Designing a minibinder for an Ecp2 effector domain protein

A surface of exposed tryptophan and leucine side chains poses a problem of both shape and chemistry. A binder must cover broad, nonpolar groups without crowding them, while also accommodating the polar groups that lie among them. The target here, an Ecp2 effector protein domain-containing protein from Microthyrium microscopicum, presents such a site, mostly on helices.

Target sequence: MQFFNVLSTILAAIGLAMATPLPASELVARNVTTALDDYPATCNNEKLDTGKMWLAWAHIHDHIGHPCALPAGDGTAQFAHEGGVFVSGRRWGNVNQVDCGDVAQAVWDITAGCGSRGGSKGATAGPNTIVVHVASHWV

The starting minibinder has three helices: NEAFQRVSALKKLAIQTGSSELADIYEDMIRDLTEYFRSDDQSDKKLQKIFKKYDEKVNDWLKSQ

Predicted starting complex, target first:
């Protein structure tokens, strides 16, 4: 008997029951103004080794409470590398660093949502974040 | 990707209940899976044995409530 299904079912049912759709014209206007607030999980089409994705995540998870910083200028950060799996950080807006816990959570969310395909997601909410990439190369 | 999904479900349950015992089980499961993924001797049988071990621990916790 898996406990996972019971917990997920309860949370999903509550969230869906309260939603109301917006008129199409308001959605168009809101999409223009809100397109830059968050960087949601976006899946790639790779075939990454999921065990190596776990190890890359675990490495970053061990650094919760420490900064995960971008290099100066236009460079990207190299957060973890396990075999053919690379975790990179890219500047999105005005940001220099986030807590490595936020990077670990993004890797988690990408892996849970995209699986072995890899992908990208903002480490924190809002327009100023580090976009975390899980891929077969440094981005 | 079953490992991430299972650990995610356990984390959510630990947060929702506020249980330090489930948080300990969560950390132990992460350690066992990390050792497995580092090993040279991976197999589906060994991975499923880890999943079963932690399903039993969570079920035991549920029964104790």

All structures and outcomes below are computed rather than measured, so real binding may differ. Every mutation is in the binder, and each variant is compared with the baseline, the best design up to that point.

1. V7Y/D55V is predicted to impair binding severely. In the baseline, binder Val7 on helix 1 rests against target Trp54 and Trp108, while binder Asp55 on helix 3 only grazes target Phe3. The variant cannot be placed reliably on the target. A tyrosine ring may be too large for the space by the tryptophans, but the effects of the two mutations cannot be separated.

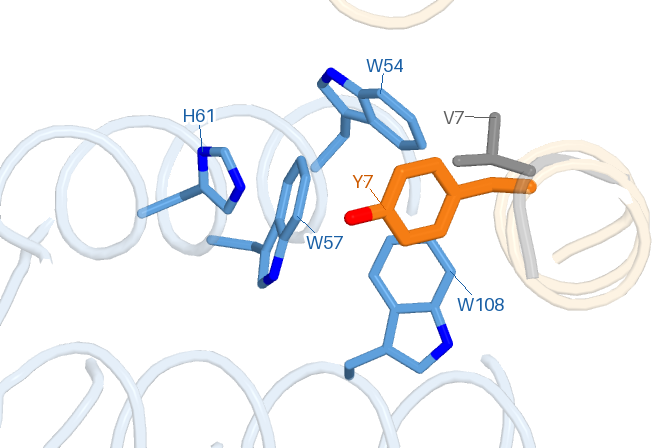
V7Y on the earlier pose, with the old side chain in gray, the new one in orange, and target Trp54, Trp57, His61 and Trp108 in blue. In every panel, a dashed line is a polar contact in that particular model; a bond that most other predictions lack is treated as absent in the text.

2. A9M/I30A is expected to reduce affinity. The pose shifts, and binder position 9 on helix 1 exchanges target Phe4 for Leu11. On helix 2, binder Ile30 lies against target Trp54 and Trp57, whereas alanine scarcely reaches Trp54. Lost nonpolar cover is a plausible cause, although the methionine may contribute.

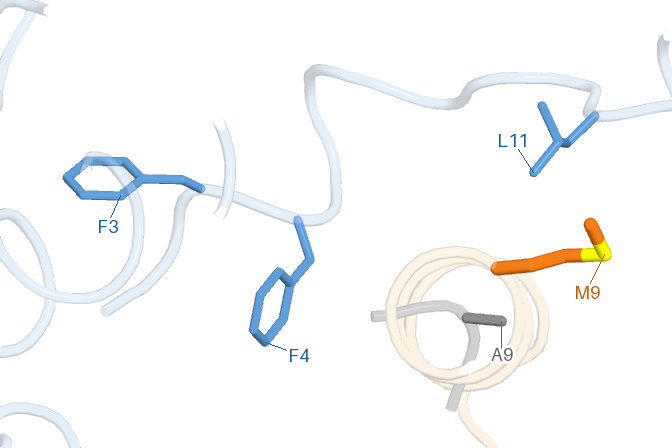
A9M with target Phe3, Phe4 and Leu11.

3. With A9L, predicted binding is essentially unchanged, and the starting design remains the baseline. Binder Ala9 touches target Phe4, but in the shifted pose leucine finds no lasting partner. This suggests that the original contact contributes little.

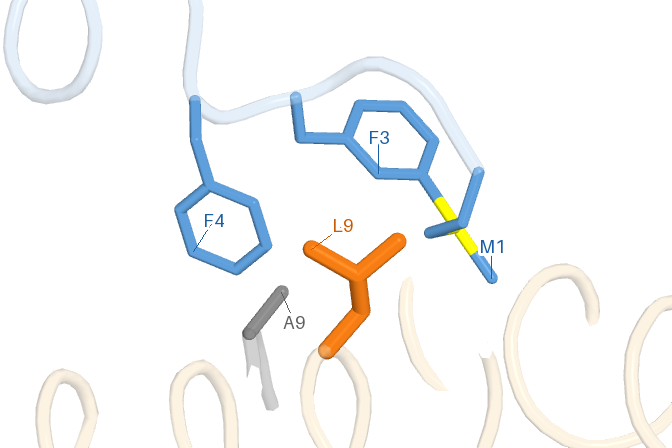
A9L with target Met1, Phe3 and Phe4.

4. I30Y is predicted to diminish binding sharply. Binder Ile30 contacts target Trp54 and Trp57. As the pose shifts, tyrosine keeps target Trp57, adds Ala58 and hydrogen-bonds to Asp62, but leaves Trp54. A new hydrogen bond, which must compete with water, apparently does not make up for the altered fit.

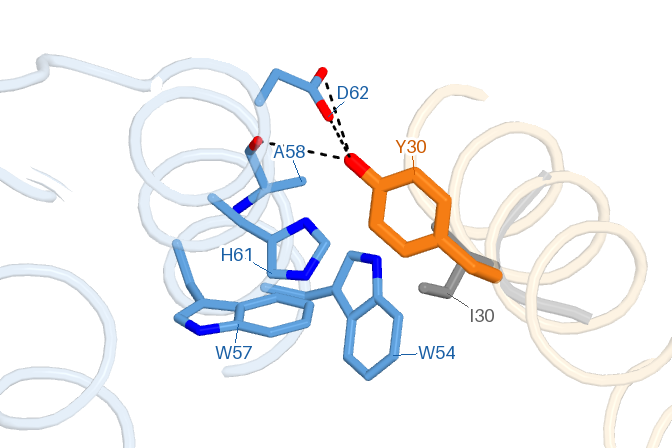
I30Y with target Trp54, Trp57, Ala58, His61 and Asp62, the old binder overlaid on the new pose.

5. S8G is expected to enhance affinity, and this variant becomes the baseline. Binder Ser8 on helix 1 lies against target Trp108 and hydrogen-bonds to it, while glycine only brushes the ring. The thinner contact does not itself explain the gain. Removing the side chain may let the helix settle more favorably, consistent with the shift in pose.

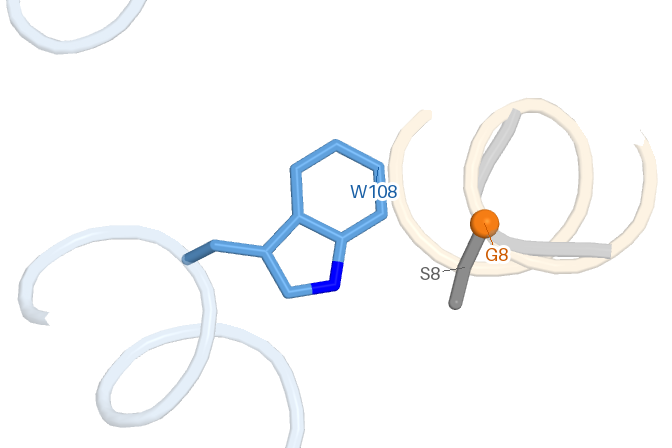
S8G with target Trp108, the old binder overlaid on the new pose.

6. F4E is expected to hurt badly. In the baseline, binder Phe4 on helix 1 nestles among target Met53, Trp54, Trp57, Trp108 and Thr111. Glutamate holds no persistent contact, and the binder adopts a different pose. In this sequence, a charged side chain seems unable to replace the aromatic anchor.

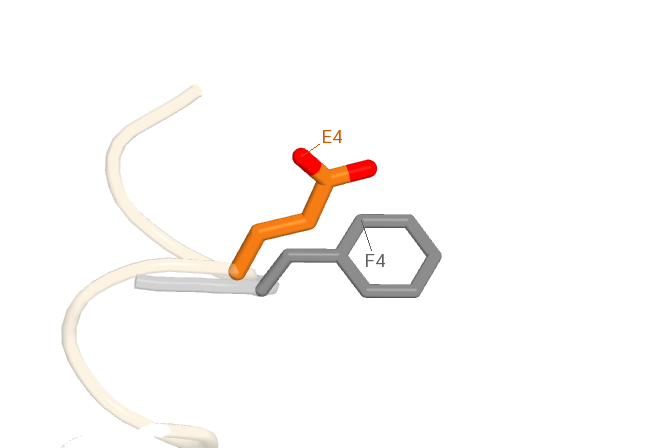
F4E with the old binder overlaid on the new pose and no target residue near enough to draw.

7. F4E/W61Y is predicted to improve binding, and both mutations are carried forward. In place of the broad phenylalanine contact, binder Glu4 now lies against target Trp108 and Thr111 and hydrogen-bonds to the threonine. The shifted pose also brings binder Thr34 onto target Ala58. Only W61Y distinguishes this from variant 6, yet neither tryptophan nor tyrosine at binder position 61, on helix 3, steadily touches the target. Its effect may be indirect, perhaps through the packing of the binder's own helices. A mutation's value can depend on the sequence around it.

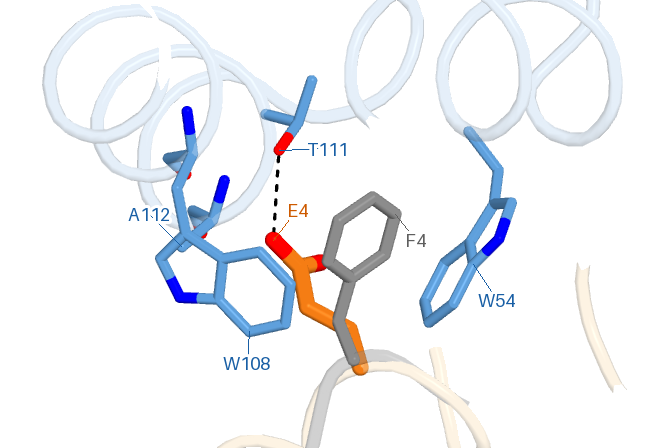
F4E with target Trp54, Trp108, Thr111 and Ala112, the old binder overlaid on the new pose.

8. For K12I, affinity is expected to fall steeply. Binder Lys12 on helix 1 makes only a glancing contact with target Ile14, yet the variant has no dependable binding pose. That contact does not explain the loss. Isoleucine removes a charge and is less suited to a helix, either of which might matter.

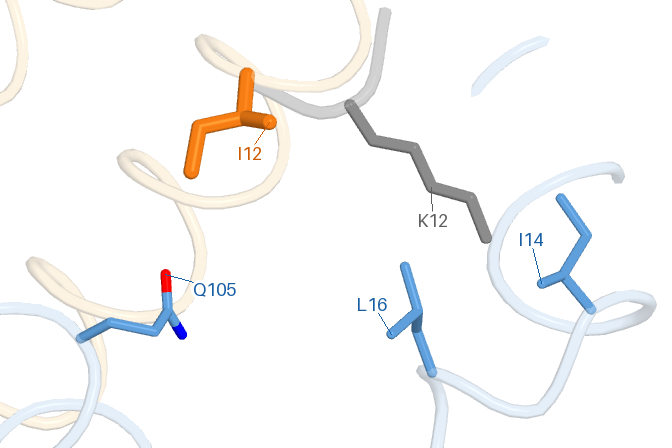
K12I on the earlier pose, with target Ile14, Leu16 and Gln105.

9. L33W is predicted to impair binding greatly. Binder Leu33 on helix 2 sits against target Trp54, and with tryptophan in its place no convincing complex forms in the model. Aromatic rings can pack well together, but this position probably lacks room for an indole.

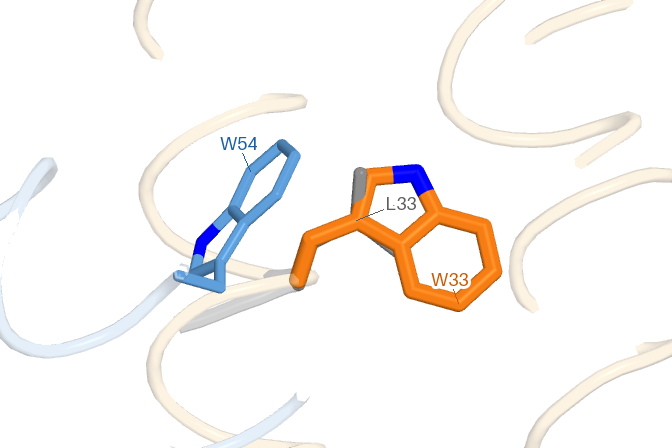
L33W on the earlier pose, with target Trp54.

10. E4L is expected to reduce affinity substantially. Binder Glu4 contacts target Trp108 and Thr111, with a hydrogen bond to the latter that a leucine side chain cannot make. The variant's placement is uncertain, so blaming that bond is tentative. Since phenylalanine is accommodated here in earlier baselines, the result does not rule out nonpolar residues in general.

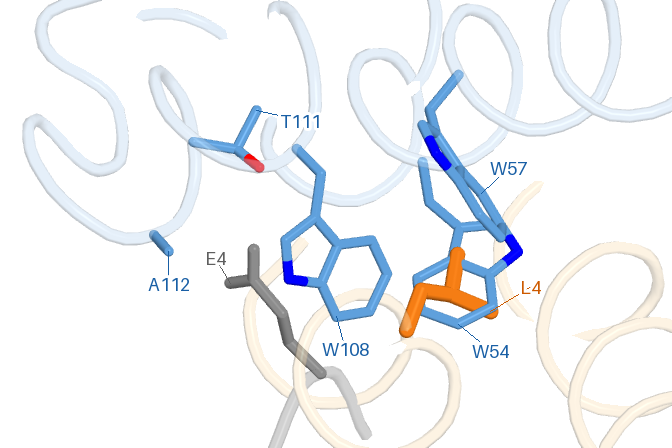
E4L on the earlier pose, with target Trp54, Trp57, Trp108 and Thr111.

11. The charge reversal E27K is predicted to diminish binding. Binder Glu27 on helix 2 hydrogen-bonds to target His61, whereas lysine has no stable partner. As the pose shifts, binder Ile30 also loses target His61, and binder Thr34 loses target Ala58. The carboxylate, a good acceptor for a histidine NH, may hold this stretch of helix in place.

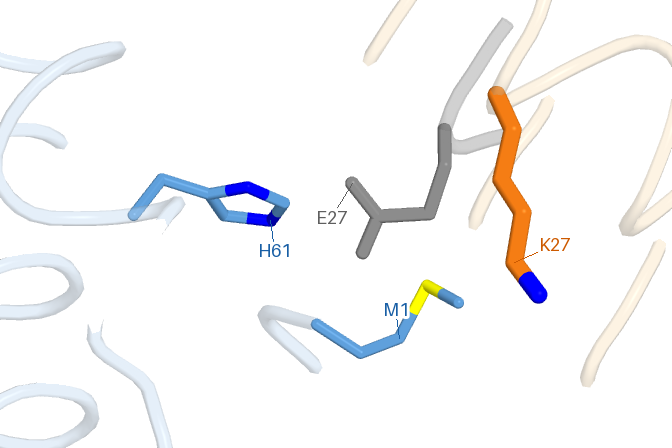
E27K with target Met1 and His61.

12. F37E is expected to hurt severely. Binder Phe37 on helix 2 covers target Gly51, Trp54 and Leu55, where glycine's lack of a side chain likely leaves room for a ring. With glutamate, no clear pose emerges. Placing a charge on this nonpolar patch is probably costly.

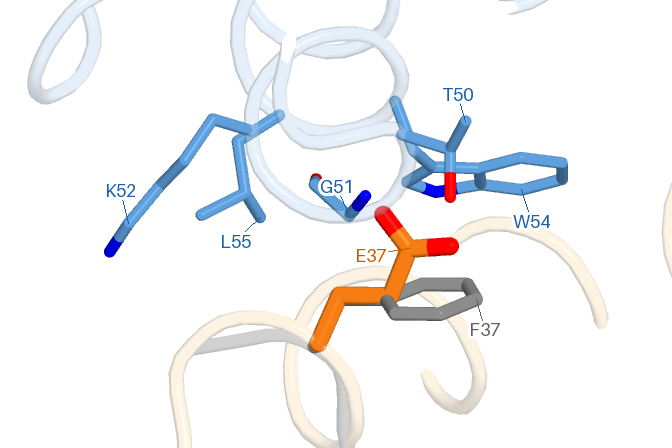
F37E on the earlier pose, with target Gly51, Lys52, Trp54 and Leu55.

13. I15E is predicted to boost binding and joins the baseline. The pose shifts, but neither residue at binder position 15 on helix 1 keeps a contact with the target, so direct contacts do not explain the gain. Glutamate may simply suit a water-facing position better than isoleucine.

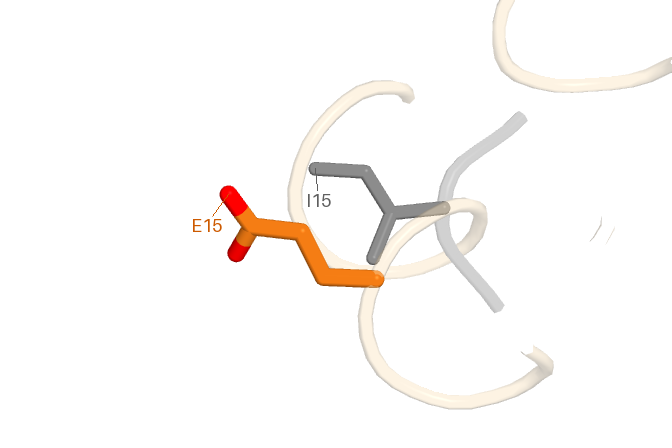
I15E, with no target residue near enough to draw.

14. With L13M, a large reduction in affinity is expected. Binder Leu13 on helix 1 has no persistent target contact, yet the methionine variant cannot be positioned with confidence. The contacts offer no explanation, though leucine might support the binder's own fold.

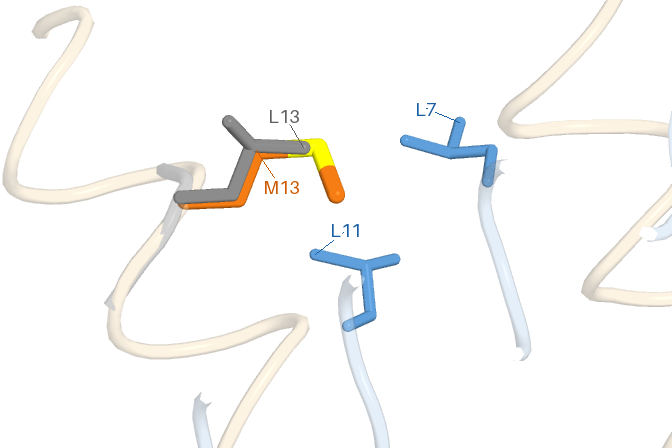
L13M on the earlier pose, with target Leu7 and Leu11.

15. K12Y/E27G is predicted to impair binding heavily. In the baseline, binder Lys12 skims target Met18 and binder Glu27 hydrogen-bonds to target His61. The variant has no reliable pose. Glycine removes the carboxylate and tends to loosen helices, but single mutations at both positions are unfavorable in variants 8 and 11, so either could be responsible.

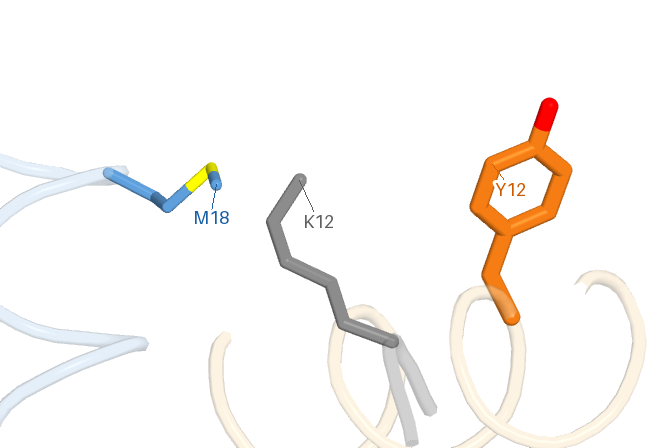
K12Y on the earlier pose, with target Met18.

16. L13Y/F37L is expected to hurt a great deal, leaving the binder's placement unresolved. Leucine is nonpolar but may not cover target Gly51, Trp54 and Leu55 as binder Phe37 does. Binder Leu13, despite lacking a steady target contact, is sensitive in variant 14, so the loss cannot be assigned to position 37 alone.

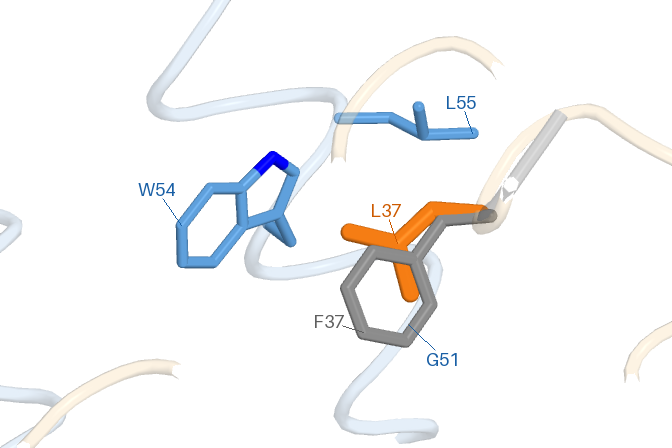
F37L on the earlier pose, with target Gly51, Trp54 and Leu55.

17. L10F is predicted to diminish binding. Neither side chain at this helix 1 position engages the target consistently. The pose shifts, however, so that binder Ile30 gains target Trp54 while binder Tyr26 loses target His61. The larger ring may act indirectly by changing how helix 2 meets the site.

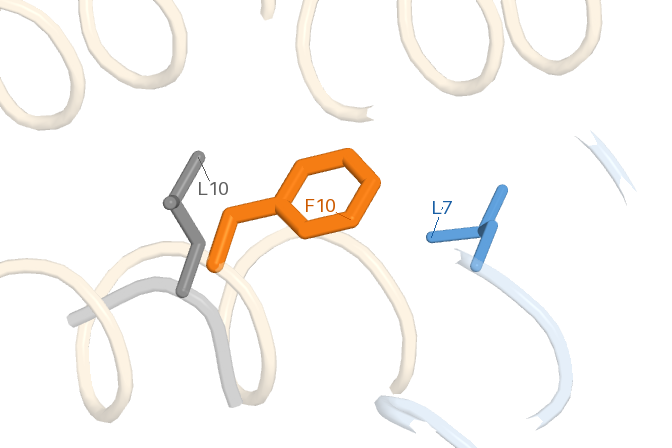
L10F with target Leu7.

18. R38I is expected to reduce affinity sharply. Binder Arg38 on helix 2 leans on target Leu55, and the isoleucine variant yields no trustworthy pose. Arginine can offer its methylene chain to a nonpolar neighbor while keeping its charge in water, an arrangement that the shorter, branched isoleucine probably cannot match.

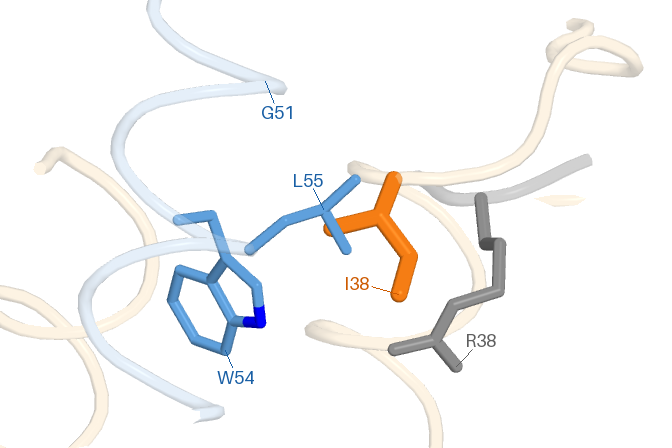
R38I on the earlier pose, with target Gly51, Trp54 and Leu55.

The best design overall is variant 13, which carries F4E/S8G/I15E/W61Y. It is predicted to bind far better than the starting design, and its interface is modelled with confidence.

Final sequence: NEAEQRVGALKKLAEQTGSSELADIYEDMIRDLTEYFRSDDQSDKKLQKIFKKYDEKVNDYLKSQ

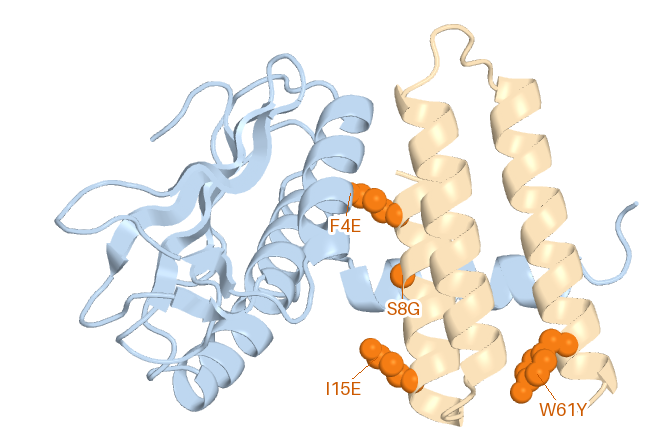
The final complex, with the target in pale blue, the binder in pale orange, and side chains that differ from the start as orange spheres.

The predictions favor a binder that surrounds target Trp54 with closely fitted side chains. Binder Ala3, Glu4 and Val7 approach it from helix 1, and Leu33 and Phe37 from helix 2, with Thr34 supplying a hydrogen bond. Binder Glu4 and Val7 also meet target Trp108, while binder Phe37 and Arg38 cover target Leu55. Binder Ile30 spans target Trp57 and His61, and binder Tyr26 and Glu27 engage the same histidine. Elsewhere, binder Lys11 hydrogen-bonds to target Gln105, and helix 3 touches target Phe4 and Leu7.

Among the binder residues tried, the predictions favor moderately sized aliphatic side chains at 7, 30 and 33, phenylalanine at 37, arginine at 38, a hydrogen-bond acceptor at 27 and glycine at 8. Glutamate is favored at 15, and at 4 only alongside binder Tyr61. They argue against bulky aromatics at 30 or 33, and probably at 7, against a negative charge at 37, and against reversing the charge at 27. They also favor keeping binder Leu10, Lys12 and Leu13, since a position with little target contact is not necessarily free to change.